The target is holo-[acyl-carrier-protein] synthase from Actinomycetes, and the starting design is a 66-residue minibinder with three helices. All structures here are computer models, and all effects on binding are predicted from them rather than measured.

Target sequence: MNASLLRVGVDMVNIRELANMLETSETTFLDSCWTEAEQTYCAGSVPRLAARWAAKEAAMKALGHGLGEVDPLDIEVQAVEGEAPTLHLRASAAAYAAEAEINSLALSLTHETDFALAFVVALGAGAISESPAQTAVRLAVTDGFPTREPGSTTTPLVTP

Starting binder: LKKFVAIFAYVLYRIYRREGLSIDEAAEAAFEKLLEAREKSGDPSWANDEEIREMLAEVEELLDGR

Modelled complex:
């Protein structure tokens, strides 16, 4: 049995650039890339939409499978006011997570005036040896996924 | 901005392919829609025709292996 594998993805989205695309694509871009639940939660807030897109990109990097293989609608950021957001994977995204033997995902989001950023850590079964640094990250990620204060587009590295 | 243009190219092409258009028909329909969005944007940092064609060629290869 292999040690647990850590996979990471990070993405940063220019909020103003996303606003421009949303304004010029009628509803097509929005409806193709954010679920109905995400749209309802974001309520037209471009910074929130940008954070969710960053989360989807970060998740795809952590999976090692991007657009064309994974439908953005199959990666849903779920949020309840006052709680940390979580990722829900389905269909194509869930299939790739299962193939990679990923059993845990953590998400952190932030945004400011110009940019939104998302960081995803995925922990997979199948590896049993890890460094002390990897152990510390795993304990932080798996220690009950508590509600937290808000405190691999690069293309993820993919083993051939 | 070009990053989102590339994503929108992917979205449009995929929609048209799912609607039954051939590879070439989907690429041309997506190209026309992207030109409409560019016109509405007015942002000089938008992709030019050649860049849009390259984005669609990459999407074609990605989704259809062309």
């Amino acid at each position: 049995m292999n040690a647990s594998l850590l996979r990471v993805g990070v993405d940063m989205v220019n909020i103003r650039e996303l606003a421009n695309m949303l304004e010029t694509s009628e509803t097509t871009f929005l409806d193709s890339c954010w679920t109905e639940a995400e749209q309802t939660y974001c309520a037209g807030s471009v910074p929130r939409l940008a954070a969710r897109w960053a989360a989807k990109e970060a998740a795809m990097k952590a999976l090692g499978h991007g657009l064309g293989e994974v439908d953005p609608l199959d990666i849903e950021v779920q949020a309840v006011e006052g709680e940390a957001p979580t990722l829900h994977l389905r269909a194509s995204a869930a299939a790739y997570a299962a193939e990679a033997e990923i059993n845990s995902l953590a998400l952190s989001l932030t945004h400011e005036t110009d940019f939104a950023l998302a960081f995803v850590v995925a922990l997979g079964a199948g590896a049993i040896s890890e460094s002390p640094a990897q152990t510390a990250v795993r304990l932080a990620v798996t220690d009950g996924f508590p509600t937290r204060e808000p405190g691999s587009t690069t293309t993820p590295l993919v083993t051939p | 901005l070009k990053k989102f243009v590339a994503i929108f190219a992917y979205v449009l092409y995929r929609i048209y392919r799912r609607e039954g258009l051939s590879i070439d028909e989907a690429a041309e329909a997506a190209f026309e829609k992207l030109l409409e969005a560019r016109e509405k944007s007015g942002d000089p940092s938008w992709a030019n025709d050649e860049e849009i064609r390259e984005m669609l060629a990459e999407v074609e290869e990605l989704l259809d292996g062309r």

Binder helix 1 lies along the target, with F4, I7 and F8 covering a hydrophobic patch that includes target M21, F29 and W53. Binder K3 pairs with target D11, and binder R14 and R18 with target D71. Helix 2 meets target N20, T24 and E26, while helix 3 rests against target G68. Substitutions are always in the binder, and each mutant is compared with the incumbent, the best design so far.

## Mutant 1: I7L/I15V

Compared with the starting design, I7L/I15V produces much looser predicted binding. Binder L7 meets target F29, W53 and L67 just as isoleucine does, and V15 settles against target T28, which I15 only grazes. Elsewhere, binder L1 loses its backbone hydrogen bond to target E17, and binder K3 approaches the like-charged target K61. Altered branching may shift helix 1, but neither substitution can be singled out.

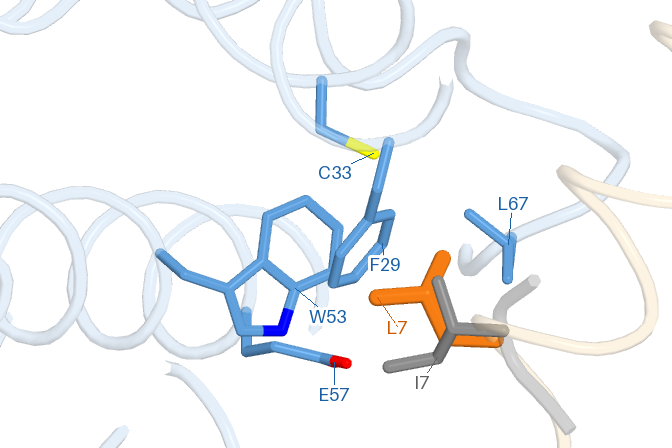
I7L near target F29, W53 and L67, with the old side chain gray, the new one orange and target residues blue. Only one of the repeated predictions is pictured each time, with dashes for its possible hydrogen bonds; the text counts only contacts that most of the models share.

## Mutant 2: K3R/F8Y

The binder bearing K3R/F8Y is predicted to engage the target more tightly than the starting design does. R3 keeps the salt bridge to target D11 and adds a hydrogen bond to the target M12 backbone, a combination that suits arginine's broad guanidinium group. Y8 retains phenylalanine's contacts with target M21, S25, T28 and F29, and binder K33 gains a salt bridge to target E26. Either substitution could be responsible, and both carry forward in the new incumbent.

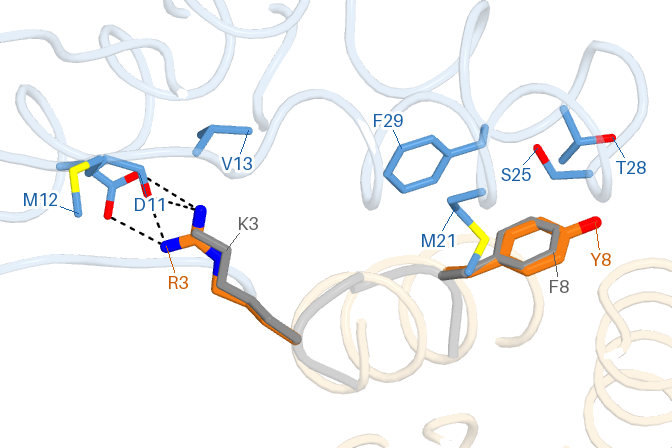
K3R and F8Y with target D11, M12, M21 and F29.

## Mutant 3: R3Q/Y8W

When R3Q/Y8W is modeled, the complex is strongly destabilized. Q3 exchanges arginine's bonds to target D11 and M12 for a hydrogen bond to target E57. W8 keeps tyrosine's partners, but binder F4 loses target F29 and binder A37 loses target T24. The larger indole may crowd the interface, though its effect cannot be separated from that of Q3.

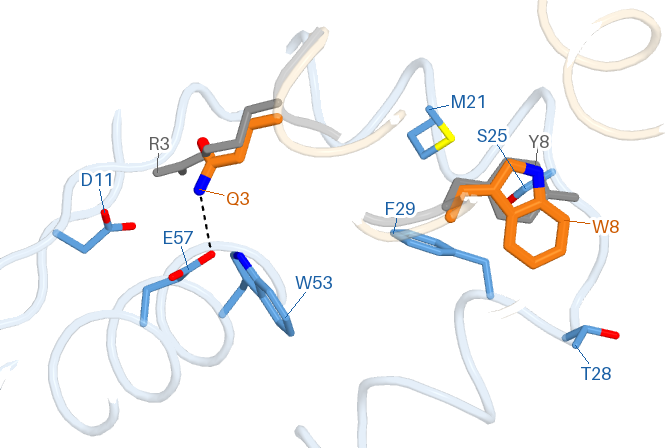
R3Q and Y8W with target D11, E57, M21 and F29.

## Mutant 4: V11I

V11I gives predicted binding about equivalent to the incumbent's. In helix 1, valine touches target S32, and the larger isoleucine also reaches target F29. The extra methylene apparently fits without adding much, so V11 stays.

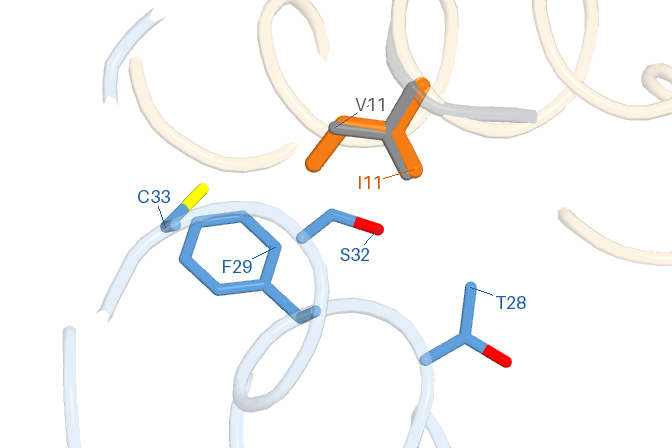
V11I beside target F29 and S32.

## Mutant 5: R3L

The binder bearing R3L is expected to hold the target less tightly than the incumbent does. Leucine can form neither the salt bridge to target D11 nor the side-chain hydrogen bond to target M12, and it finds no lasting contact instead. A hydrophobic group seems poorly suited to this polar spot.

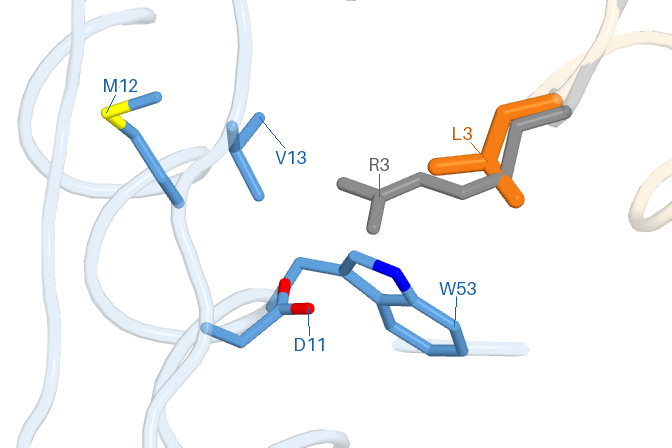
R3L near target D11 and M12.

## Mutant 6: K40R

Modeling K40R leaves the stability of the complex about unchanged. This helix 2 residue still lies against target T24, but trades its salt bridge with target E26 for a hydrogen bond to the T24 backbone. The exchange appears even, and K40 stays.

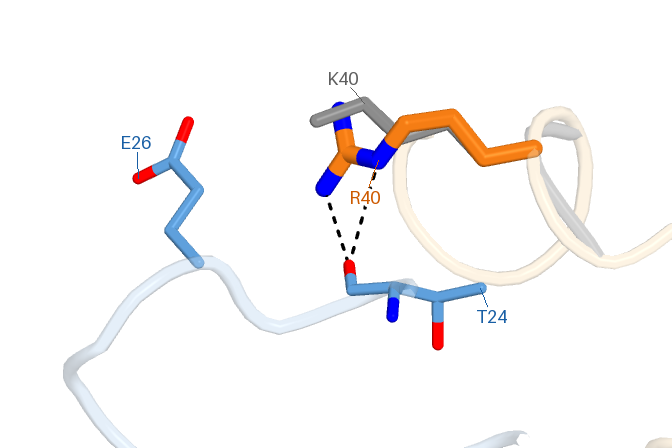
K40R with target T24 and E26.

## Mutant 7: D43T

D43T produces much the same computed binding as the incumbent. In the loop after helix 2, aspartate only brushes target N20, and threonine makes no persistent contact. The position probably contributes little, and D43 is kept.

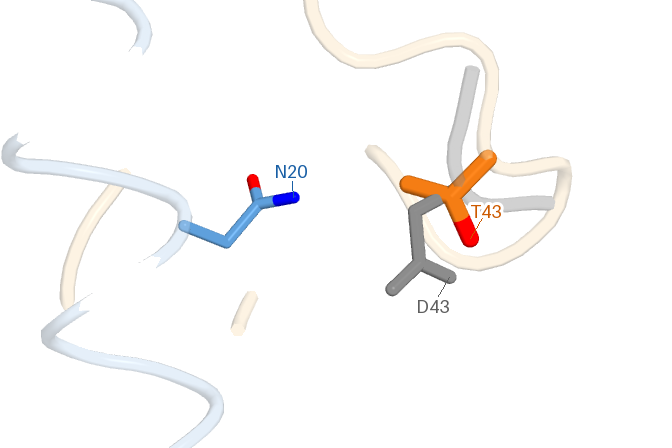
D43T near target N20.

## Mutant 8: Y10M/L62Q

The binder bearing Y10M/L62Q is predicted to bind about as tightly as the incumbent. Binder M10 preserves tyrosine's contacts with target L67 and G68, and Q62 in helix 3 still covers G68. Binder R14 swaps its salt bridge with target D71 for a hydrogen bond to the target L67 backbone. Long, uncharged side chains seem adequate against this loop, but neither substitution is adopted.

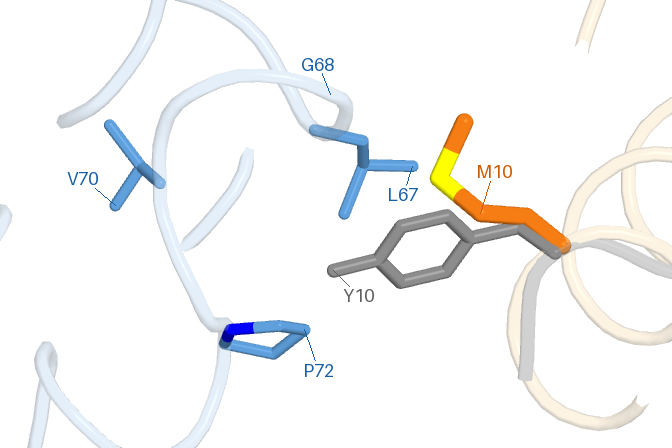
Y10M against target L67 and G68.

## Mutant 9: Y8H

With Y8H, the modeled complex is destabilized. Histidine touches the same target residues as tyrosine, M21, S25, T28 and F29, while the salt bridge from binder K33 to target E26 disappears. The smaller, more polar ring probably complements the methionine and phenylalanine less well.

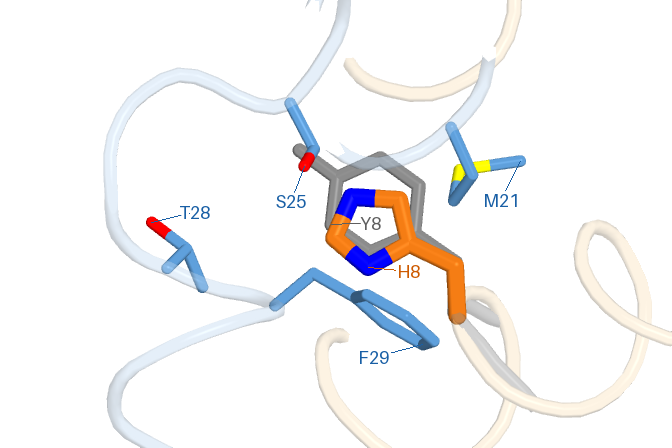
Y8H among target M21, S25, T28 and F29.

## Mutant 10: Y8A/K40E

Y8A/K40E yields far looser predicted binding than the incumbent. The mutant cannot be placed reliably on the target, so its contacts are unknown. Alanine removes the ring covering target M21 and F29, and glutamate puts a negative charge near target E26. Either change could plausibly undermine the interface.

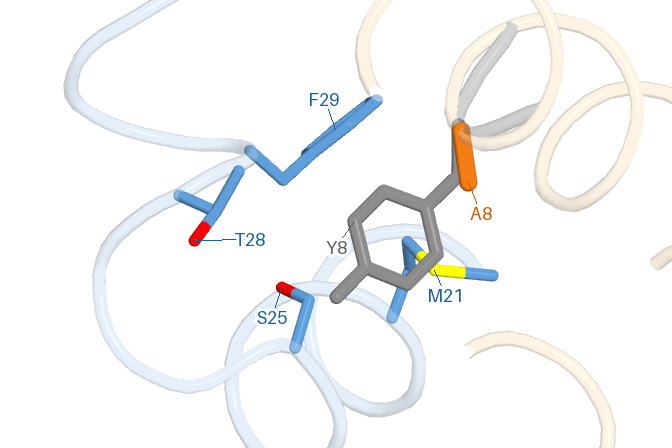
Y8A near target M21, S25, T28 and F29, with the mutant laid onto the earlier design's pose.

## Mutant 11: Y10S/L62K

The binder bearing Y10S/L62K is predicted to engage the target far less tightly than the incumbent does. Binder S10 scarcely reaches target L67, and K62 only skims target G68. Unlike Y10M/L62Q, this pair gives up most of the packing on that loop, which likely explains the loss, though each substitution's share is unknown.

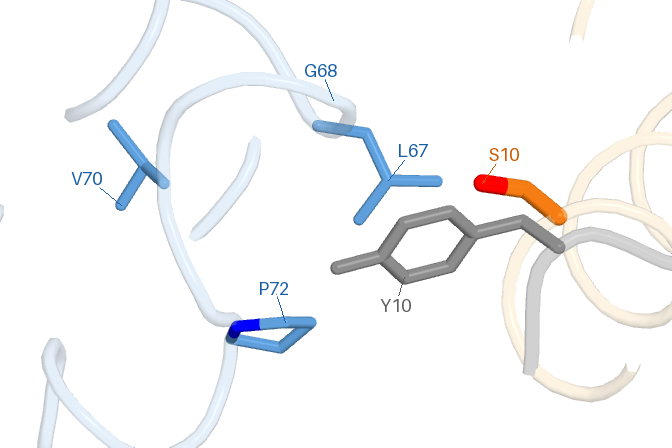
Y10S near target L67 and G68.

## Mutant 12: F4Y/L12Y

When F4Y/L12Y is modeled, the complex is greatly destabilized. Binder Y4 keeps target E17 and M21 but loses V13, L18, F29 and W53, as might happen if its hydroxyl resists burial. Binder Y12 presses on target T28, which leucine hardly touches, while binder Y8 leaves T28 and hydrogen-bonds to target T24 and the M21 backbone. Either new tyrosine could drive this rearrangement.

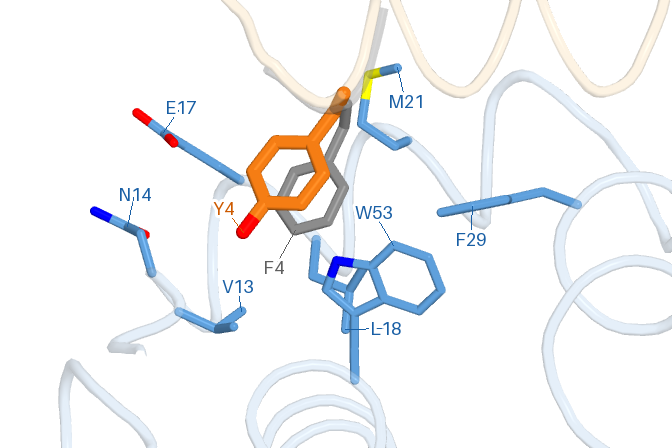
F4Y with target V13, L18, M21, F29 and W53.

## Mutant 13: Y8V/Y10E

Y8V/Y10E produces much weaker predicted binding than the incumbent. No dependable bound arrangement emerges. Helix 1 loses both the ring over target M21 and F29 and the ring over target L67 and G68. A short valine and a charged glutamate are presumably poor replacements, but their separate effects are unresolved.

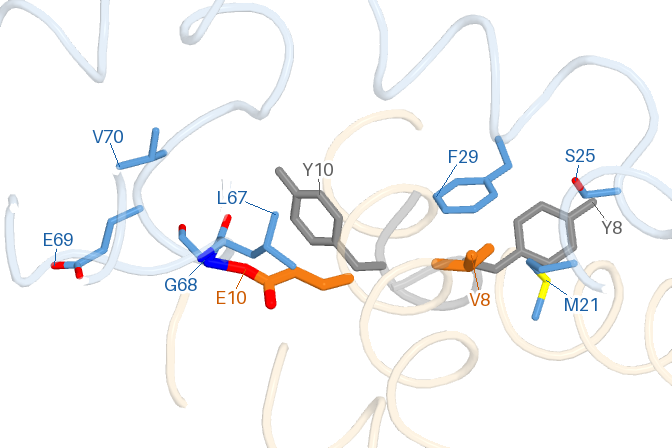
Y8V and Y10E with target M21, F29, L67 and G68.

## Mutant 14: V5I/A37I

The binder bearing V5I/A37I is computed to bind less tightly than the incumbent. I5 still touches target M21, and I37 in helix 2 extends from target T24 to S25. However, binder L1 loses target N20, binder W46 loses target M21, and the bridge from binder K33 to target E26 breaks. Added bulk at either site may hold the binder slightly away.

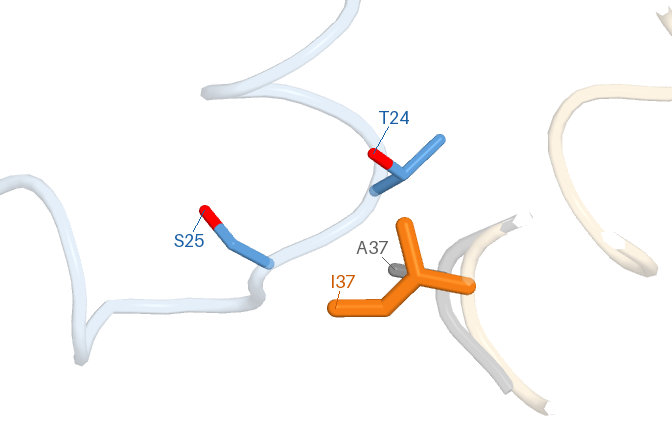
A37I against target T24 and S25.

## Mutant 15: L1M

Modeling L1M stabilizes the complex. At the binder's N-terminus, methionine keeps leucine's backbone hydrogen bond to target E17 and its packing on E17 and N20, and also reaches target M21. Binder S41 gains a backbone hydrogen bond to target N20, while binder V5 loses M21. The longer, flexible side chain seems to follow the target helix better. This mutant becomes the incumbent, carrying L1M/K3R/F8Y.

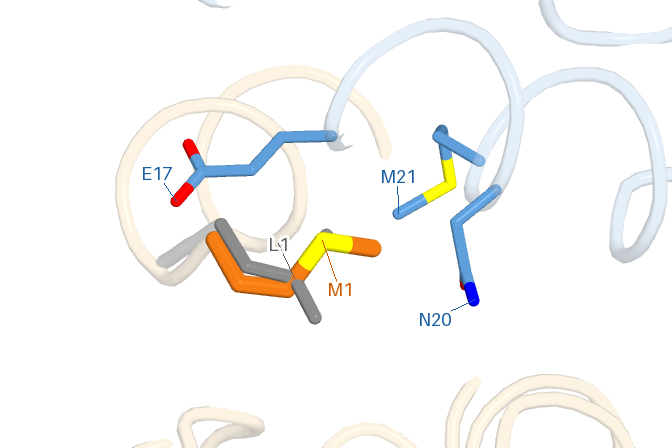
L1M along target E17, N20 and M21.

## Mutant 16: R3N

R3N gives predicted binding about equal to the new incumbent's. Asparagine loses arginine's bonds to target D11 and M12 and forms no steady replacement, so the contacts do not explain the result. Polarity may matter more here than the salt bridge, although R3L was modeled without M1, which limits the comparison. R3 stays.

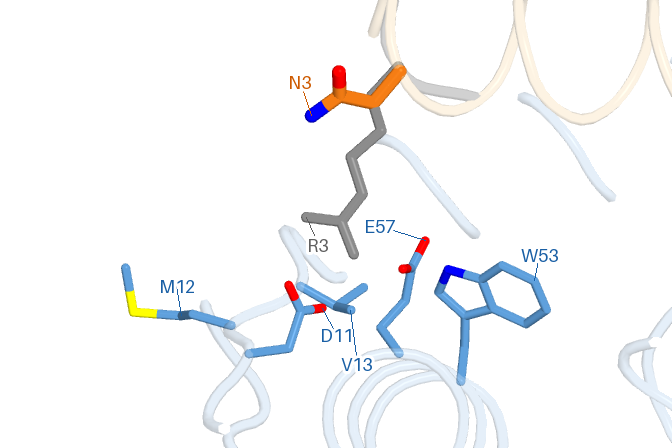
R3N near target D11 and M12.

## Mutant 17: L12Y

The binder bearing L12Y is predicted to engage the target far less tightly than the incumbent does. Y12 again settles on target T28, and binder Y8 leaves it, forming hydrogen bonds to target T24, S25 and the M21 backbone. Binder K33 loses target E26, and binder A37 loses target T24. The bulky ring seems to displace its neighbors at a cost the new bonds do not repay. L12Y could therefore explain the F4Y/L12Y result, leaving the effect of F4Y open.

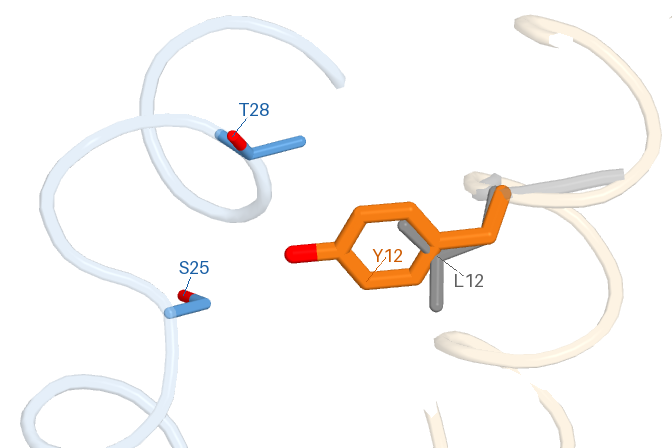
L12Y beside target S25 and T28.

## The resulting design

The best design carries L1M/K3R/F8Y. It is predicted to bind far more tightly than the starting design, and its interface is modeled with confidence.

Final binder: MKRFVAIYAYVLYRIYRREGLSIDEAAEAAFEKLLEAREKSGDPSWANDEEIREMLAEVEELLDGR

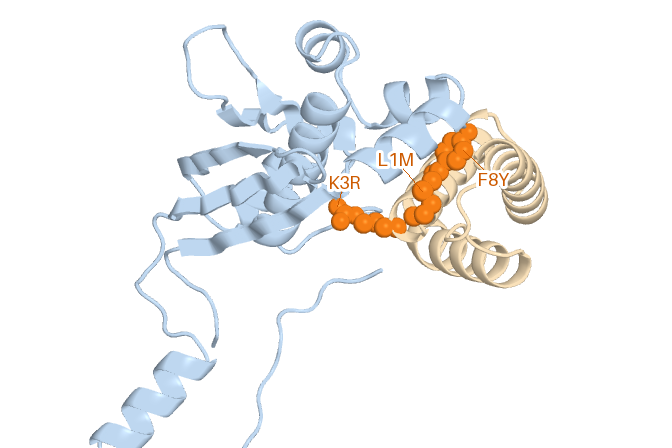
The whole final complex, with the target pale blue, the binder pale orange and side chains that differ from the start as orange spheres.

The predictions favor an interface carried by binder helix 1, with F4, I7 and Y8 on the hydrophobic patch around target M21, F29 and W53. Position 8 appears to want a six-membered aromatic ring, while F4 and I7 were only varied alongside other changes and are safest retained. Position 1 favors methionine over leucine. Position 3 suits a polar residue, either arginine reaching target D11 or asparagine. Positions 10 and 62 appear to need side chains that cover the target's L67 and G68 loop, and helix 2 supplies supporting contacts to target N20, T24 and E26.

The models tolerate V11I, K40R and D43T without clear gain. They disfavor leucine at binder position 3, histidine at 8, tyrosine at 12, and added bulk at 5 and 37 together. Throughout, a new contact is worth little in these predictions if it disturbs the packing already in place.